The target is a HAD-superfamily subfamily IB hydrolase (TIGR01490) from Chryseolinea, possibly a single domain of it: MAQKHLVLFDFDGTLTRKDTLFAFIRFYHGTFRFLLGFAWLTPVMVLYMTKLIRNDRAKEIVLKHFFGNVPVTRLRTKGIEFATTVVPNLLREQGLALLKDYKQKQYDIAVVSASPEDWVGPWCAQWQIRCLATQLETRDNLLTGKIKGQNCFGEEKARRIREAYDLAGYDRIIAYGDSRGDREMLALATDPHYRSIV

The starting binder is a 121-residue nanobody (VHH): QVQLQESGGGVVGPGGSLRLACAFSGRTSNLLRMAWFRQTPGEERDFVAAINMLFGIPSYGDFVEGRFTITRDNAKNTVNLQMNFLKPEDTADYYCAARERGQGLREYKYWGQGTQVTVSS

Predicted starting complex, target first:
Amino acid sequence: MAQKHLVLFDFDGTLTRKDTLFAFIRFYHGTFRFLLGFAWLTPVMVLYMTKLIRNDRAKEIVLKHFFGNVPVTRLRTKGIEFATTVVPNLLREQGLALLKDYKQKQYDIAVVSASPEDWVGPWCAQWQIRCLATQLETRDNLLTGKIKGQNCFGEEKARRIREAYDLAGYDRIIAYGDSRGDREMLALATDPHYRSIV
Amino acid sequence: QVQLQESGGGVVGPGGSLRLACAFSGRTSNLLRMAWFRQTPGEERDFVAAINMLFGIPSYGDFVEGRFTITRDNAKNTVNLQMNFLKPEDTADYYCAARERGQGLREYKYWGQGTQVTVSS
């Protein structure tokens, strides 16, 4: 009997060695503005690391600082460029090997990421895999700095997956993640892999 | 190789509470999900609650409606089902089940003997 498999990958820290939000900010603004911006945002980073503010709130503050009032078309053009020229250098070799193997086996594959789809999406499109990622709010073709709906993190990852897939229709669900934001996604899996990609 | 033993069943009046425990032993390192099911004679088993053994994340059947809480006690190697606001409809045999890593979503390899819960009107 043919078995139907779903594979779920977290992106940042799982398929990539580094957080792509920070890498994209540095790519977009350059190293100097990146460092100045995060020096300015130090109180926010401290509050996030001490759990005094939520992940989604901290992310919106960062996004507003670096991308508020940026034209959507420019962000997306830079997102495609980043996915093509930078992300390949951030990929973990074992993660890429797994992706190639699962593609050859014709498994259903999704990337489930708290990073904005504006750059995760173009990368997924190159691989012809599904992208379930955080969406950025826009108004009048400008970024507001806010997240549209919910940050794709924690329970929202599980919700997005259930919305996109009929899980009961799969024999196996293989999932890879590396952080607390992946626990609910990993709990859906028949084969969870926590911090296993090097 | 994994043994499951339920306890805590009994008779209670409507609106009462019971706490079921499922002790697990043996080669338990591969256990991924533990669940409670219930069955009335002549009917199919109903899913009650489950807990993911990796992260302690619970899930519940629709009929639970917030009345039951599943927890894991690592010190005692038990999975507990706290049942509150019990109704006569909750009368059933309650079974503990366990699924190993790599089994299908609805495959439970290990089952306990069951414990009777009776809610008398």
């Amino acid at each position: 009997m043919a078995q139907k498999h779903l594979v779920l990958f977290d992106f940042d820290g799982t398929l990539t060695r580094k957080d792509t939000l920070f890498a994209f900010i540095r790519f977009y603004h350059g190293t100097f503005r990146f460092l100045l911006g995060f020096a300015w945002l130090t109180p926010v980073m401290v509050l996030y690391m001490t759990k005094l503010i939520r992940n989604d709130r901290a992310k919106e503050i960062v996004l507003k600082h670096f991308f508020g009032n940026v034209p959507v078309t420019r962000l997306r053009t830079k997102g495609i460029e980043f996915a093509t020229t930078v992300v390949p250098n951030l990929l973990r070799e074992q993660g890429l090997a797994l992706l190639k193997d699962y593609k050859q086996k014709q498994y259903d594959i999704a990337v489930v990421s708290a990073s904005p789809e504006d750059w995760v999406g173009p990368w997924c499109a190159q691989w012809q895999i599904r992208c379930l990622a955080t969406q950025l709010e826009t108004r009048d073709n400008l970024l507001t700095g806010k997240i549209k709906g919910q940050n794709c993190f924690g329970e929202e990852k599980a919700r997005r997956i259930r919305e996109a897939y009929d899980l009961a229709g799969y024999d196996r669900i293989i999932a890879y993640g590396d952080s607390r934001g992946d626990r609910e996604m990993l709990a859906l899996a028949t084969d969870p892999h926590y911090r296993s990609i090097v | 190789q994994v043994q499951l033993q339920e306890s805590g069943g009994g008779v209670v009046g409507p609106g009462g509470s019971l706490r079921l425990a499922c002790a697990f032993s043996g080669r338990t390192s591969n256990l991924l999900r533990m669940a409670w099911f219930r069955q009335t004679p002549g009917e199919e088993r109903d899913f009650v609650a489950a807990i993911n053994m990796l992260f302690g994340i619970p899930s519940y059947g629709d009929f639970v409606e917030g009345r039951f809480t599943i927890t894991r006690d690592n010190a005692k190697n038990t999975v507990n089902l706290q049942m509150n606001f019990l109704k006569p409809e909750d009368t059933a045999d309650y079974y503990c089940a366990a699924r190993e890593r790599g089994q299908g979503l609805r495959e439970y390899k290990y089952w306990g003997q069951g414990t009777q819960v009776t809610v008398s009107s």

The site lies near the target's C-terminus. The binder's CDR2 rests against a helix bearing Arg183, Leu186 and Ala187, CDR1 meets the target's Thr190 and Pro192, and CDR3 runs between those two residues and a strand carrying Arg172 and Ile173. Numbering is sequential along each chain and follows no antibody scheme.

All structures and binding outcomes here are computed predictions, not measurements. Each mutant is built on and compared with the reference, the best design up to that point. All mutations are in the binder.

With leucine 32 to isoleucine, phenylalanine 55 to tyrosine, glycine 104 to serine and arginine 106 to tyrosine, the binder likely ranks below the reference. In the reference, Leu32 lies against the target's Thr190 and Pro192, and Phe55 against Arg183, Leu186 and Tyr194, while positions 104 and 106 only graze the surface. The mutant has no reliable placement, and the mutations cannot be judged separately.

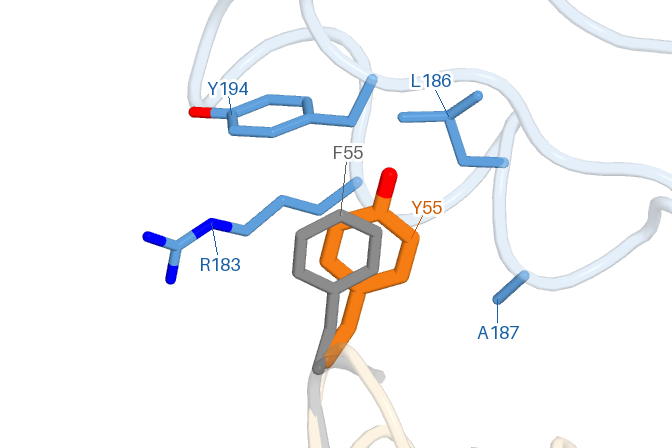
Phenylalanine 55 to tyrosine, laid onto the earlier design's pose, with the old side chain gray, the new one orange and the target's Arg183, Leu186, Ala187 and Tyr194 blue. Dashes in these pictures mark polar contacts in a single prediction; a bond that most other predictions lack is treated as absent in the text.

Predicted affinity following phenylalanine 55 to tyrosine alone turns out lower. A single added hydroxyl leaves the binding mode uncertain. The ring's site on the target, formed by Leu186, Tyr194 and Arg183, may have no room for that group, or no partner to replace the water it sheds.

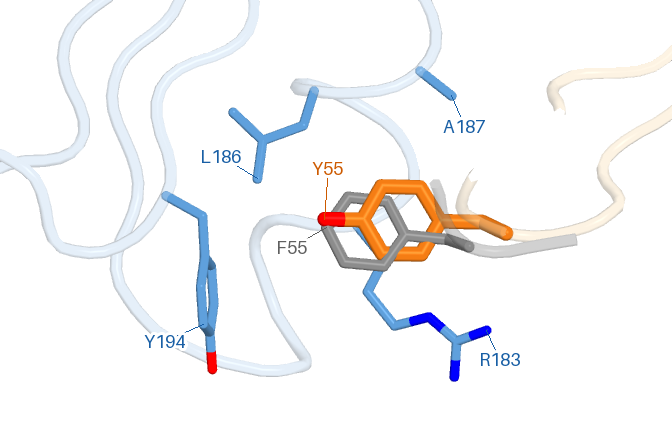
Phenylalanine 55 to tyrosine beside the target's Arg183, Leu186, Ala187 and Tyr194.

Carrying arginine 106 to lysine, the nanobody is probably no different a binder from the reference. Both side chains are long and positive, and both just brush the target's Ala168. Elsewhere, the binder's Ile57 loses its packing on the target's Ala187 at no evident cost. Arg106 stays.

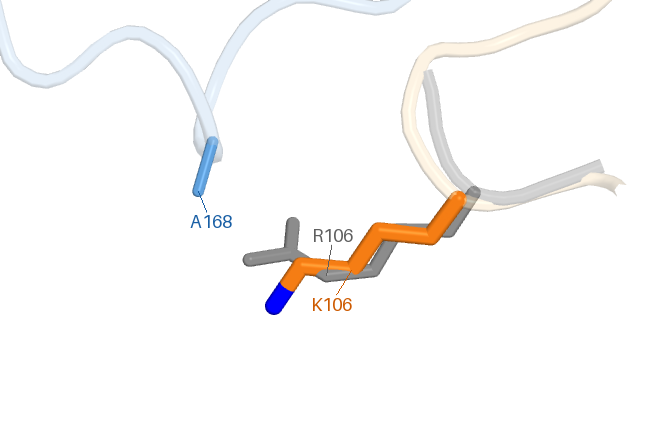
Arginine 106 to lysine near the target's Ala168.

Once phenylalanine 55 to leucine and glycine 102 to valine are made, the binder is expected to grip more loosely than the reference. The reference's Gly102 hydrogen-bonds through its backbone to the target's Arg172 and Thr190. A branched side chain could obstruct that close approach, and leucine lacks the broad face of Phe55. Either could explain why no dependable pose emerges.

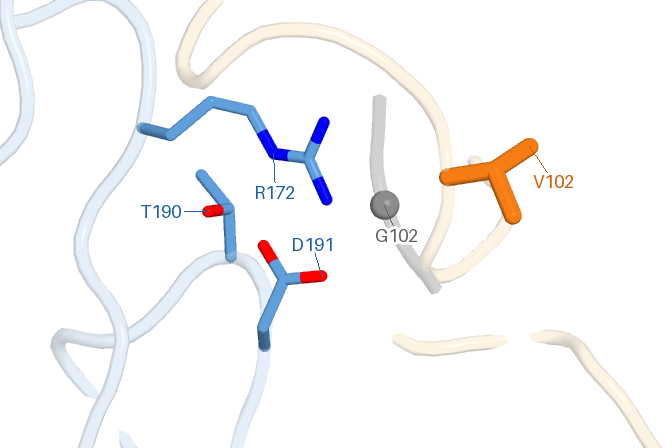
Glycine 102 to valine, laid onto the earlier design's pose, with the target's Arg172, Thr190 and Asp191.

With isoleucine 57 to lysine, the binder likely ranks below the reference. Ile57 sits against the target's Arg183, Glu184 and Ala187, and with lysine the complex cannot be placed with confidence. Despite the nearby glutamate, a flexible, charged side chain seems a poor substitute for compact hydrocarbon.

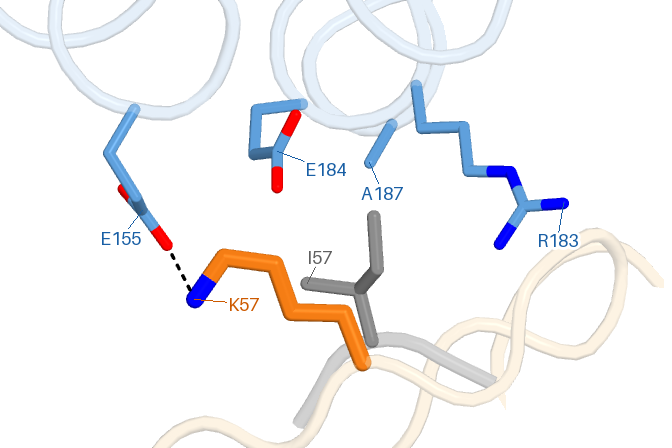
Isoleucine 57 to lysine with the target's Glu155, Arg183, Glu184 and Ala187.

Computed affinity following isoleucine 57 to glutamate is lower too, and the pose is again uncertain. Since both charges fare poorly, the binder probably uses this spot for nonpolar packing against the target's Ala187 and the carbon stems of Arg183 and Glu184.

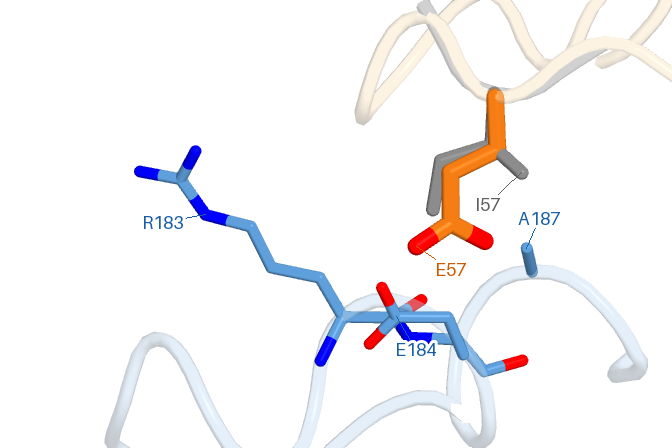
Isoleucine 57 to glutamate, laid onto the earlier design's pose, with the target's Arg183, Glu184 and Ala187.

Carrying glycine 104 to tyrosine, the nanobody is probably a stronger binder than the reference. Glycine only skims the target's Asp171 and Thr190, whereas tyrosine packs against its Gln3 and Arg172 and hydrogen-bonds to Gln3. A long side chain with a polar tip appears to use surface that glycine cannot reach. This mutant becomes the reference.

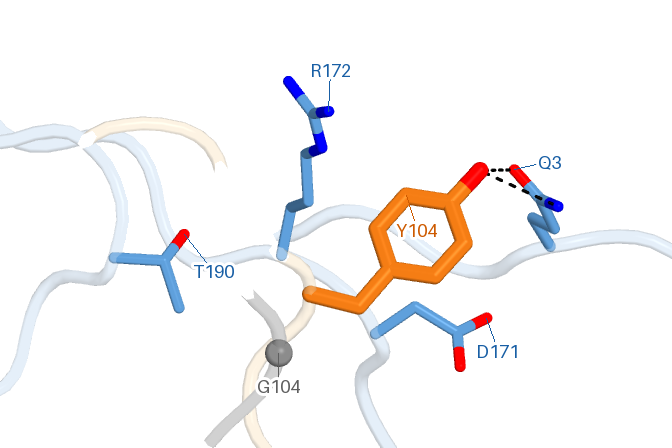
Glycine 104 to tyrosine with the target's Gln3, Asp171, Arg172 and Thr190.

Once leucine 32 to isoleucine, isoleucine 57 to leucine, tyrosine 104 to valine and leucine 105 to isoleucine are made, the binder is predicted to hold the target more loosely. No trustworthy pose results. Valine cannot reproduce the hydrogen bond from Tyr104 to the target's Gln3. The other swaps move a branch point in closely fitted side chains, including Leu105, which rests on the target's Asp171, Ile173 and Thr190 and bonds backbone to backbone with Asp171. Any of them could contribute.

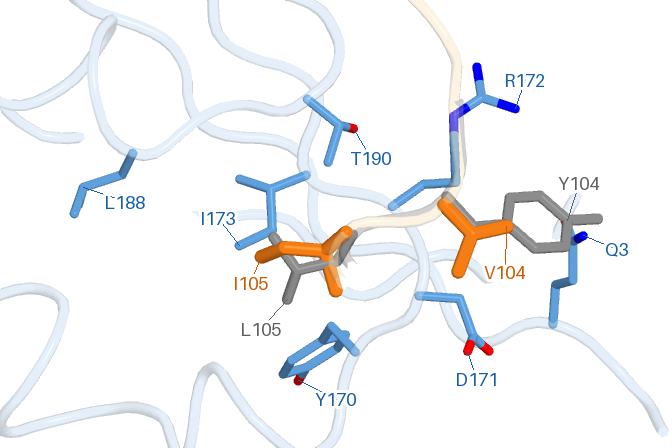
Leucine 105 to isoleucine and tyrosine 104 to valine, with the target's Gln3, Tyr170, Asp171, Arg172, Ile173, Leu188 and Thr190.

With serine 59 to aspartate, the binder likely ranks above the reference. Neither residue at this CDR2 position keeps a steady contact with the target, so the contacts do not explain the gain. Asp59 is carried forward.

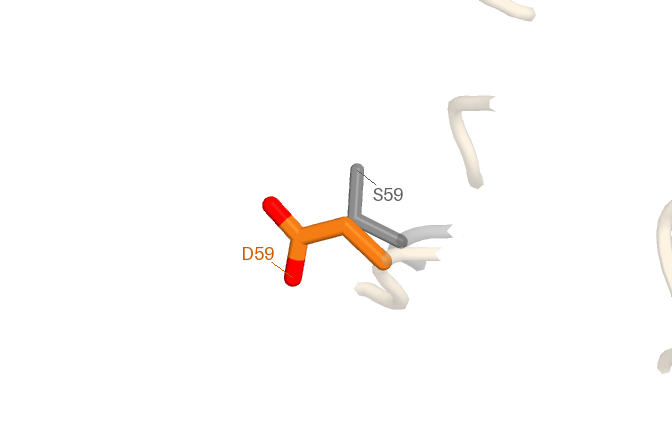
Serine 59 to aspartate, with no target residue close enough to be drawn.

Predicted affinity following asparagine 52 to tryptophan, leucine 54 to methionine, phenylalanine 55 to tryptophan and isoleucine 57 to glutamate turns out far lower. The reference's Asn52 lies against the target's Ala187 and its Leu54 against Pro192, while the mutant has no well-defined placement. Two bulky indoles may overcrowd CDR2, and Glu57 has already fared poorly alone, but the loss cannot be apportioned.

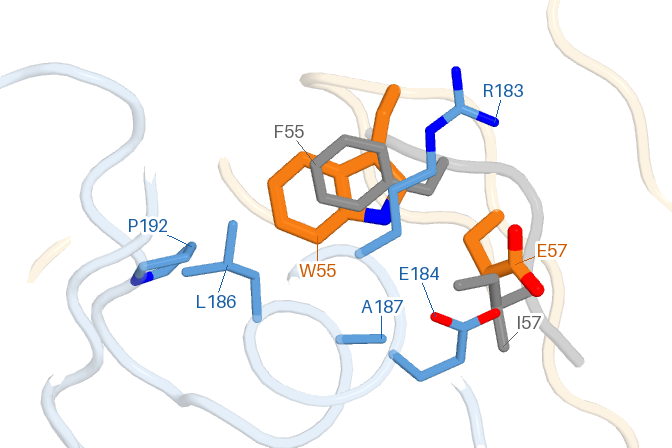
Phenylalanine 55 to tryptophan and isoleucine 57 to glutamate, with the target's Arg183, Glu184, Leu186, Ala187 and Pro192.

Carrying phenylalanine 55 to tryptophan, glycine 102 to alanine, tyrosine 104 to histidine and arginine 106 to tyrosine, the nanobody is probably a much weaker binder. Its pose is unresolved. The mutations alter the ring on the target's helix, the glycine that bonds to Arg172 and Thr190, the side chain reaching Gln3, and an arginine that now bonds to the backbone of Ala168. No single cause can be picked out.

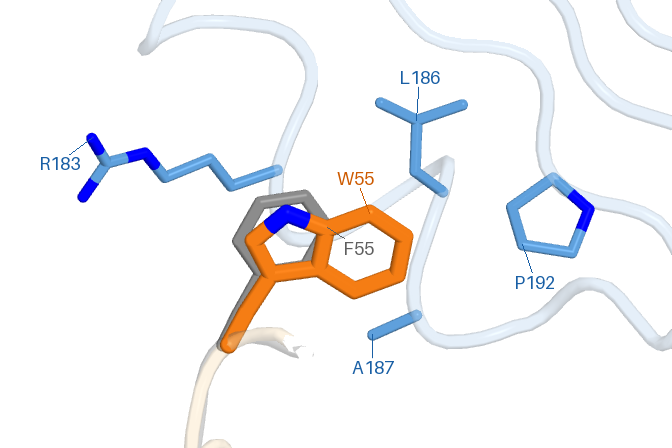
Phenylalanine 55 to tryptophan, laid onto the earlier design's pose, with the target's Arg183, Leu186, Ala187 and Pro192.

Once glutamine 103 to alanine and tyrosine 104 to arginine are made, the binder is expected to grip more tightly than the reference. Ala103, like the glutamine, makes only glancing contact. Arg104 keeps the hydrogen bond and packing with the target's Gln3 but gives up the packing on Asp171 and Arg172. The binder's Phe55 regains contact with the target's Tyr194, while its Arg101 stops packing on Pro192. These shifts do not clearly account for the gain, and both mutations enter the reference together.

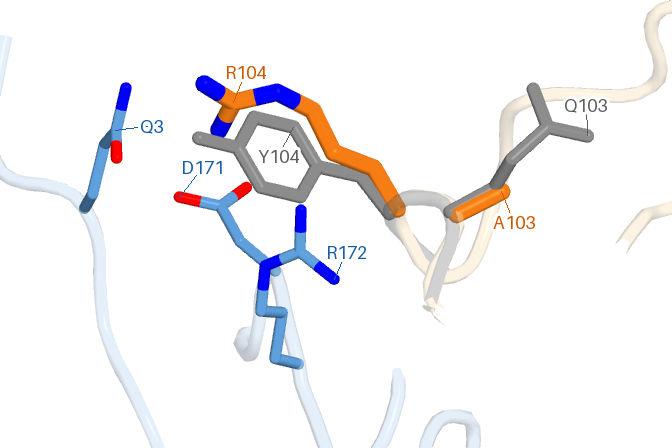
Tyrosine 104 to arginine and glutamine 103 to alanine, with the target's Gln3, Asp171 and Arg172.

With leucine 54 to methionine, the binder likely ranks alongside the reference. Both side chains rest on the target's Pro192, which appears to accept either nonpolar shape. The reference keeps leucine.

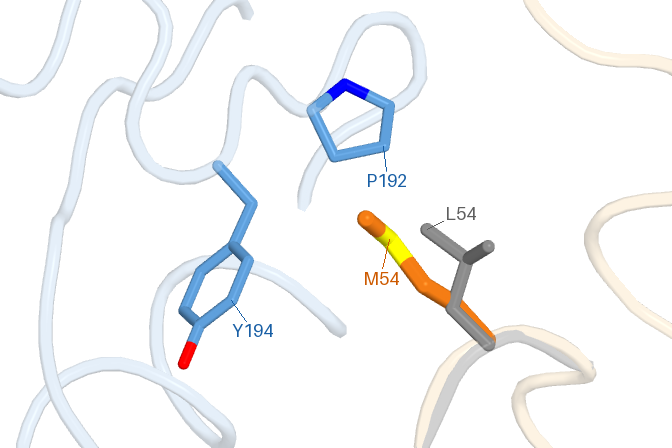
Leucine 54 to methionine with the target's Pro192 and Tyr194.

Computed affinity following glycine 56 to aspartate is essentially unchanged. Position 56 has no lasting contact with the target in either form, which may be why it tolerates a charge. The binder's Arg104 loses its packing on the target's Gln3 without apparent penalty. Gly56 stays.

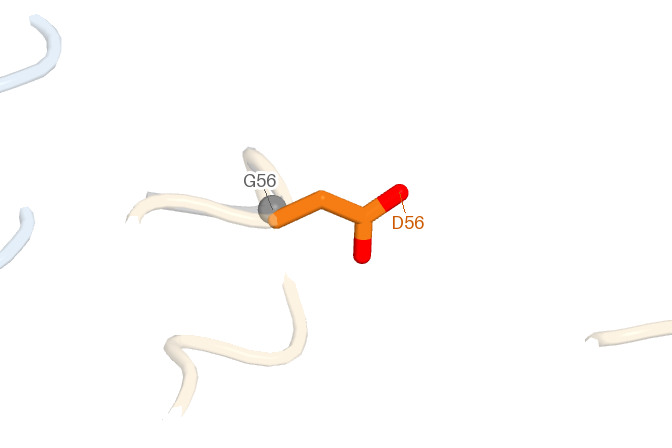
Glycine 56 to aspartate, with no target residue near enough to be drawn.

Carrying isoleucine 57 to valine, the nanobody probably binds about as well as the reference. Valine keeps the packing on the target's Glu184 and Ala187, suggesting that a small branched hydrocarbon suffices. Elsewhere, the binder's Arg106 loses a hydrogen bond to the backbone of the target's Tyr170. The mutation is not adopted here.

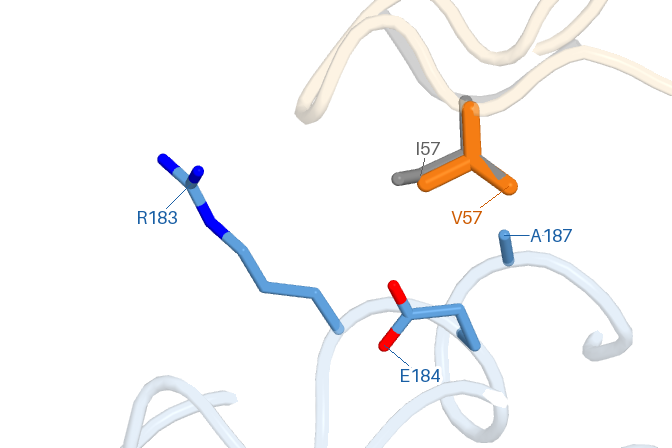
Isoleucine 57 to valine with the target's Arg183, Glu184 and Ala187.

Once arginine 104 to glycine is made, the binder is predicted to grip more loosely. The hydrogen bond and packing with the target's Gln3 disappear, leaving faint contact with Asp171, Arg172 and Thr190. As with the earlier tyrosine, a long side chain able to hydrogen-bond seems more useful here than none. Arg104 is retained.

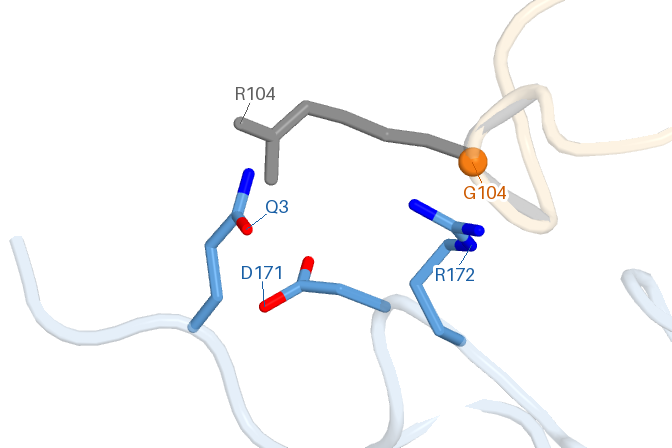
Arginine 104 to glycine with the target's Gln3, Asp171 and Arg172.

With leucine 54 to methionine, isoleucine 57 to valine, arginine 101 to tryptophan and arginine 106 to lysine, the binder likely ranks above the reference. Trp101 keeps the arginine's hydrogen bond to the backbone of the target's Pro192 and adds packing on Asp191, Pro192 and His193, as suits a flat ring with an NH donor. Met54 only brushes Pro192, Val57 sits on Arg183 and Ala187, and the binder's Phe55 trades packing on Arg183 for Pro192. Lys106 rests on the target's Ala168, giving up the arginine's salt bridge with Asp171 and its bonds to the backbone of Ala168 and Tyr170.

The other three mutations each made little difference in earlier references, so Trp101 is the most plausible source of the gain, although it is never tested alone. All four are kept.

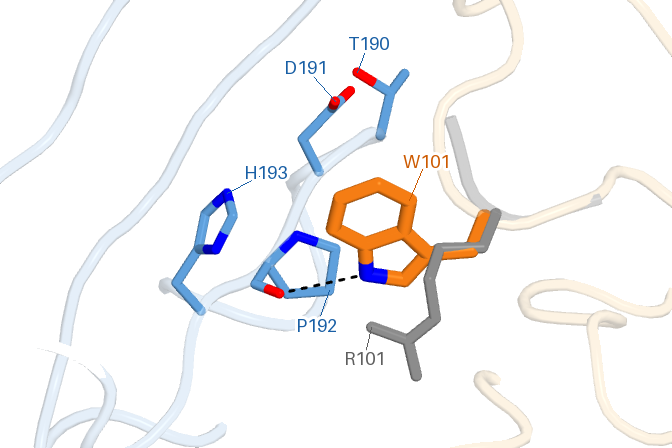
Arginine 101 to tryptophan with the target's Thr190, Asp191, Pro192 and His193.

This mutant is the best design overall, predicted to bind far better than the start and with a confidently modelled interface. It differs from the start by Met54, Val57, Asp59, Trp101, Ala103, Arg104 and Lys106.

Its sequence is: QVQLQESGGGVVGPGGSLRLACAFSGRTSNLLRMAWFRQTPGEERDFVAAINMMFGVPDYGDFVEGRFTITRDNAKNTVNLQMNFLKPEDTADYYCAAREWGARLKEYKYWGQGTQVTVSS

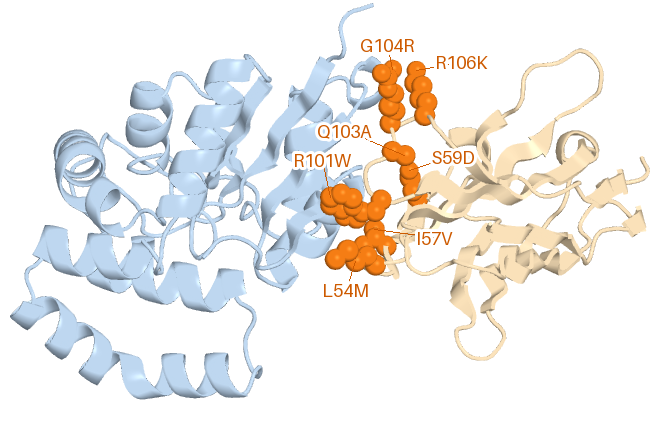
The whole final complex, with the target pale blue, the binder pale orange and the side chains that differ from the start as orange spheres.

For this target, the predictions favor nonpolar packing along the helix from Arg183 to Ala187 and around Pro192. The binder supplies it through phenylalanine at 55, isoleucine or valine at 57 and, probably, tryptophan at 101. Leu32, Asn52, Gly102 and Leu105 persist at the interface, the last two tying the CDR3 backbone to the target's Asp171, Arg172 and Thr190. Keeping them is the cautious choice, though they are changed only in combinations.

At binder position 104, the predictions prefer tyrosine or arginine to glycine, apparently for their reach toward the target's Gln3, although that contact is not among the final design's main ones. Asp59 is favored for reasons the contacts do not show. Position 54 takes leucine or methionine, 56 glycine or aspartate, and 106 arginine or lysine. The clearest things to avoid are tyrosine at 55, either charge at 57 and glycine at 104. Every mutant that replaces Phe55 or adds a side chain at 102 is predicted to bind less well.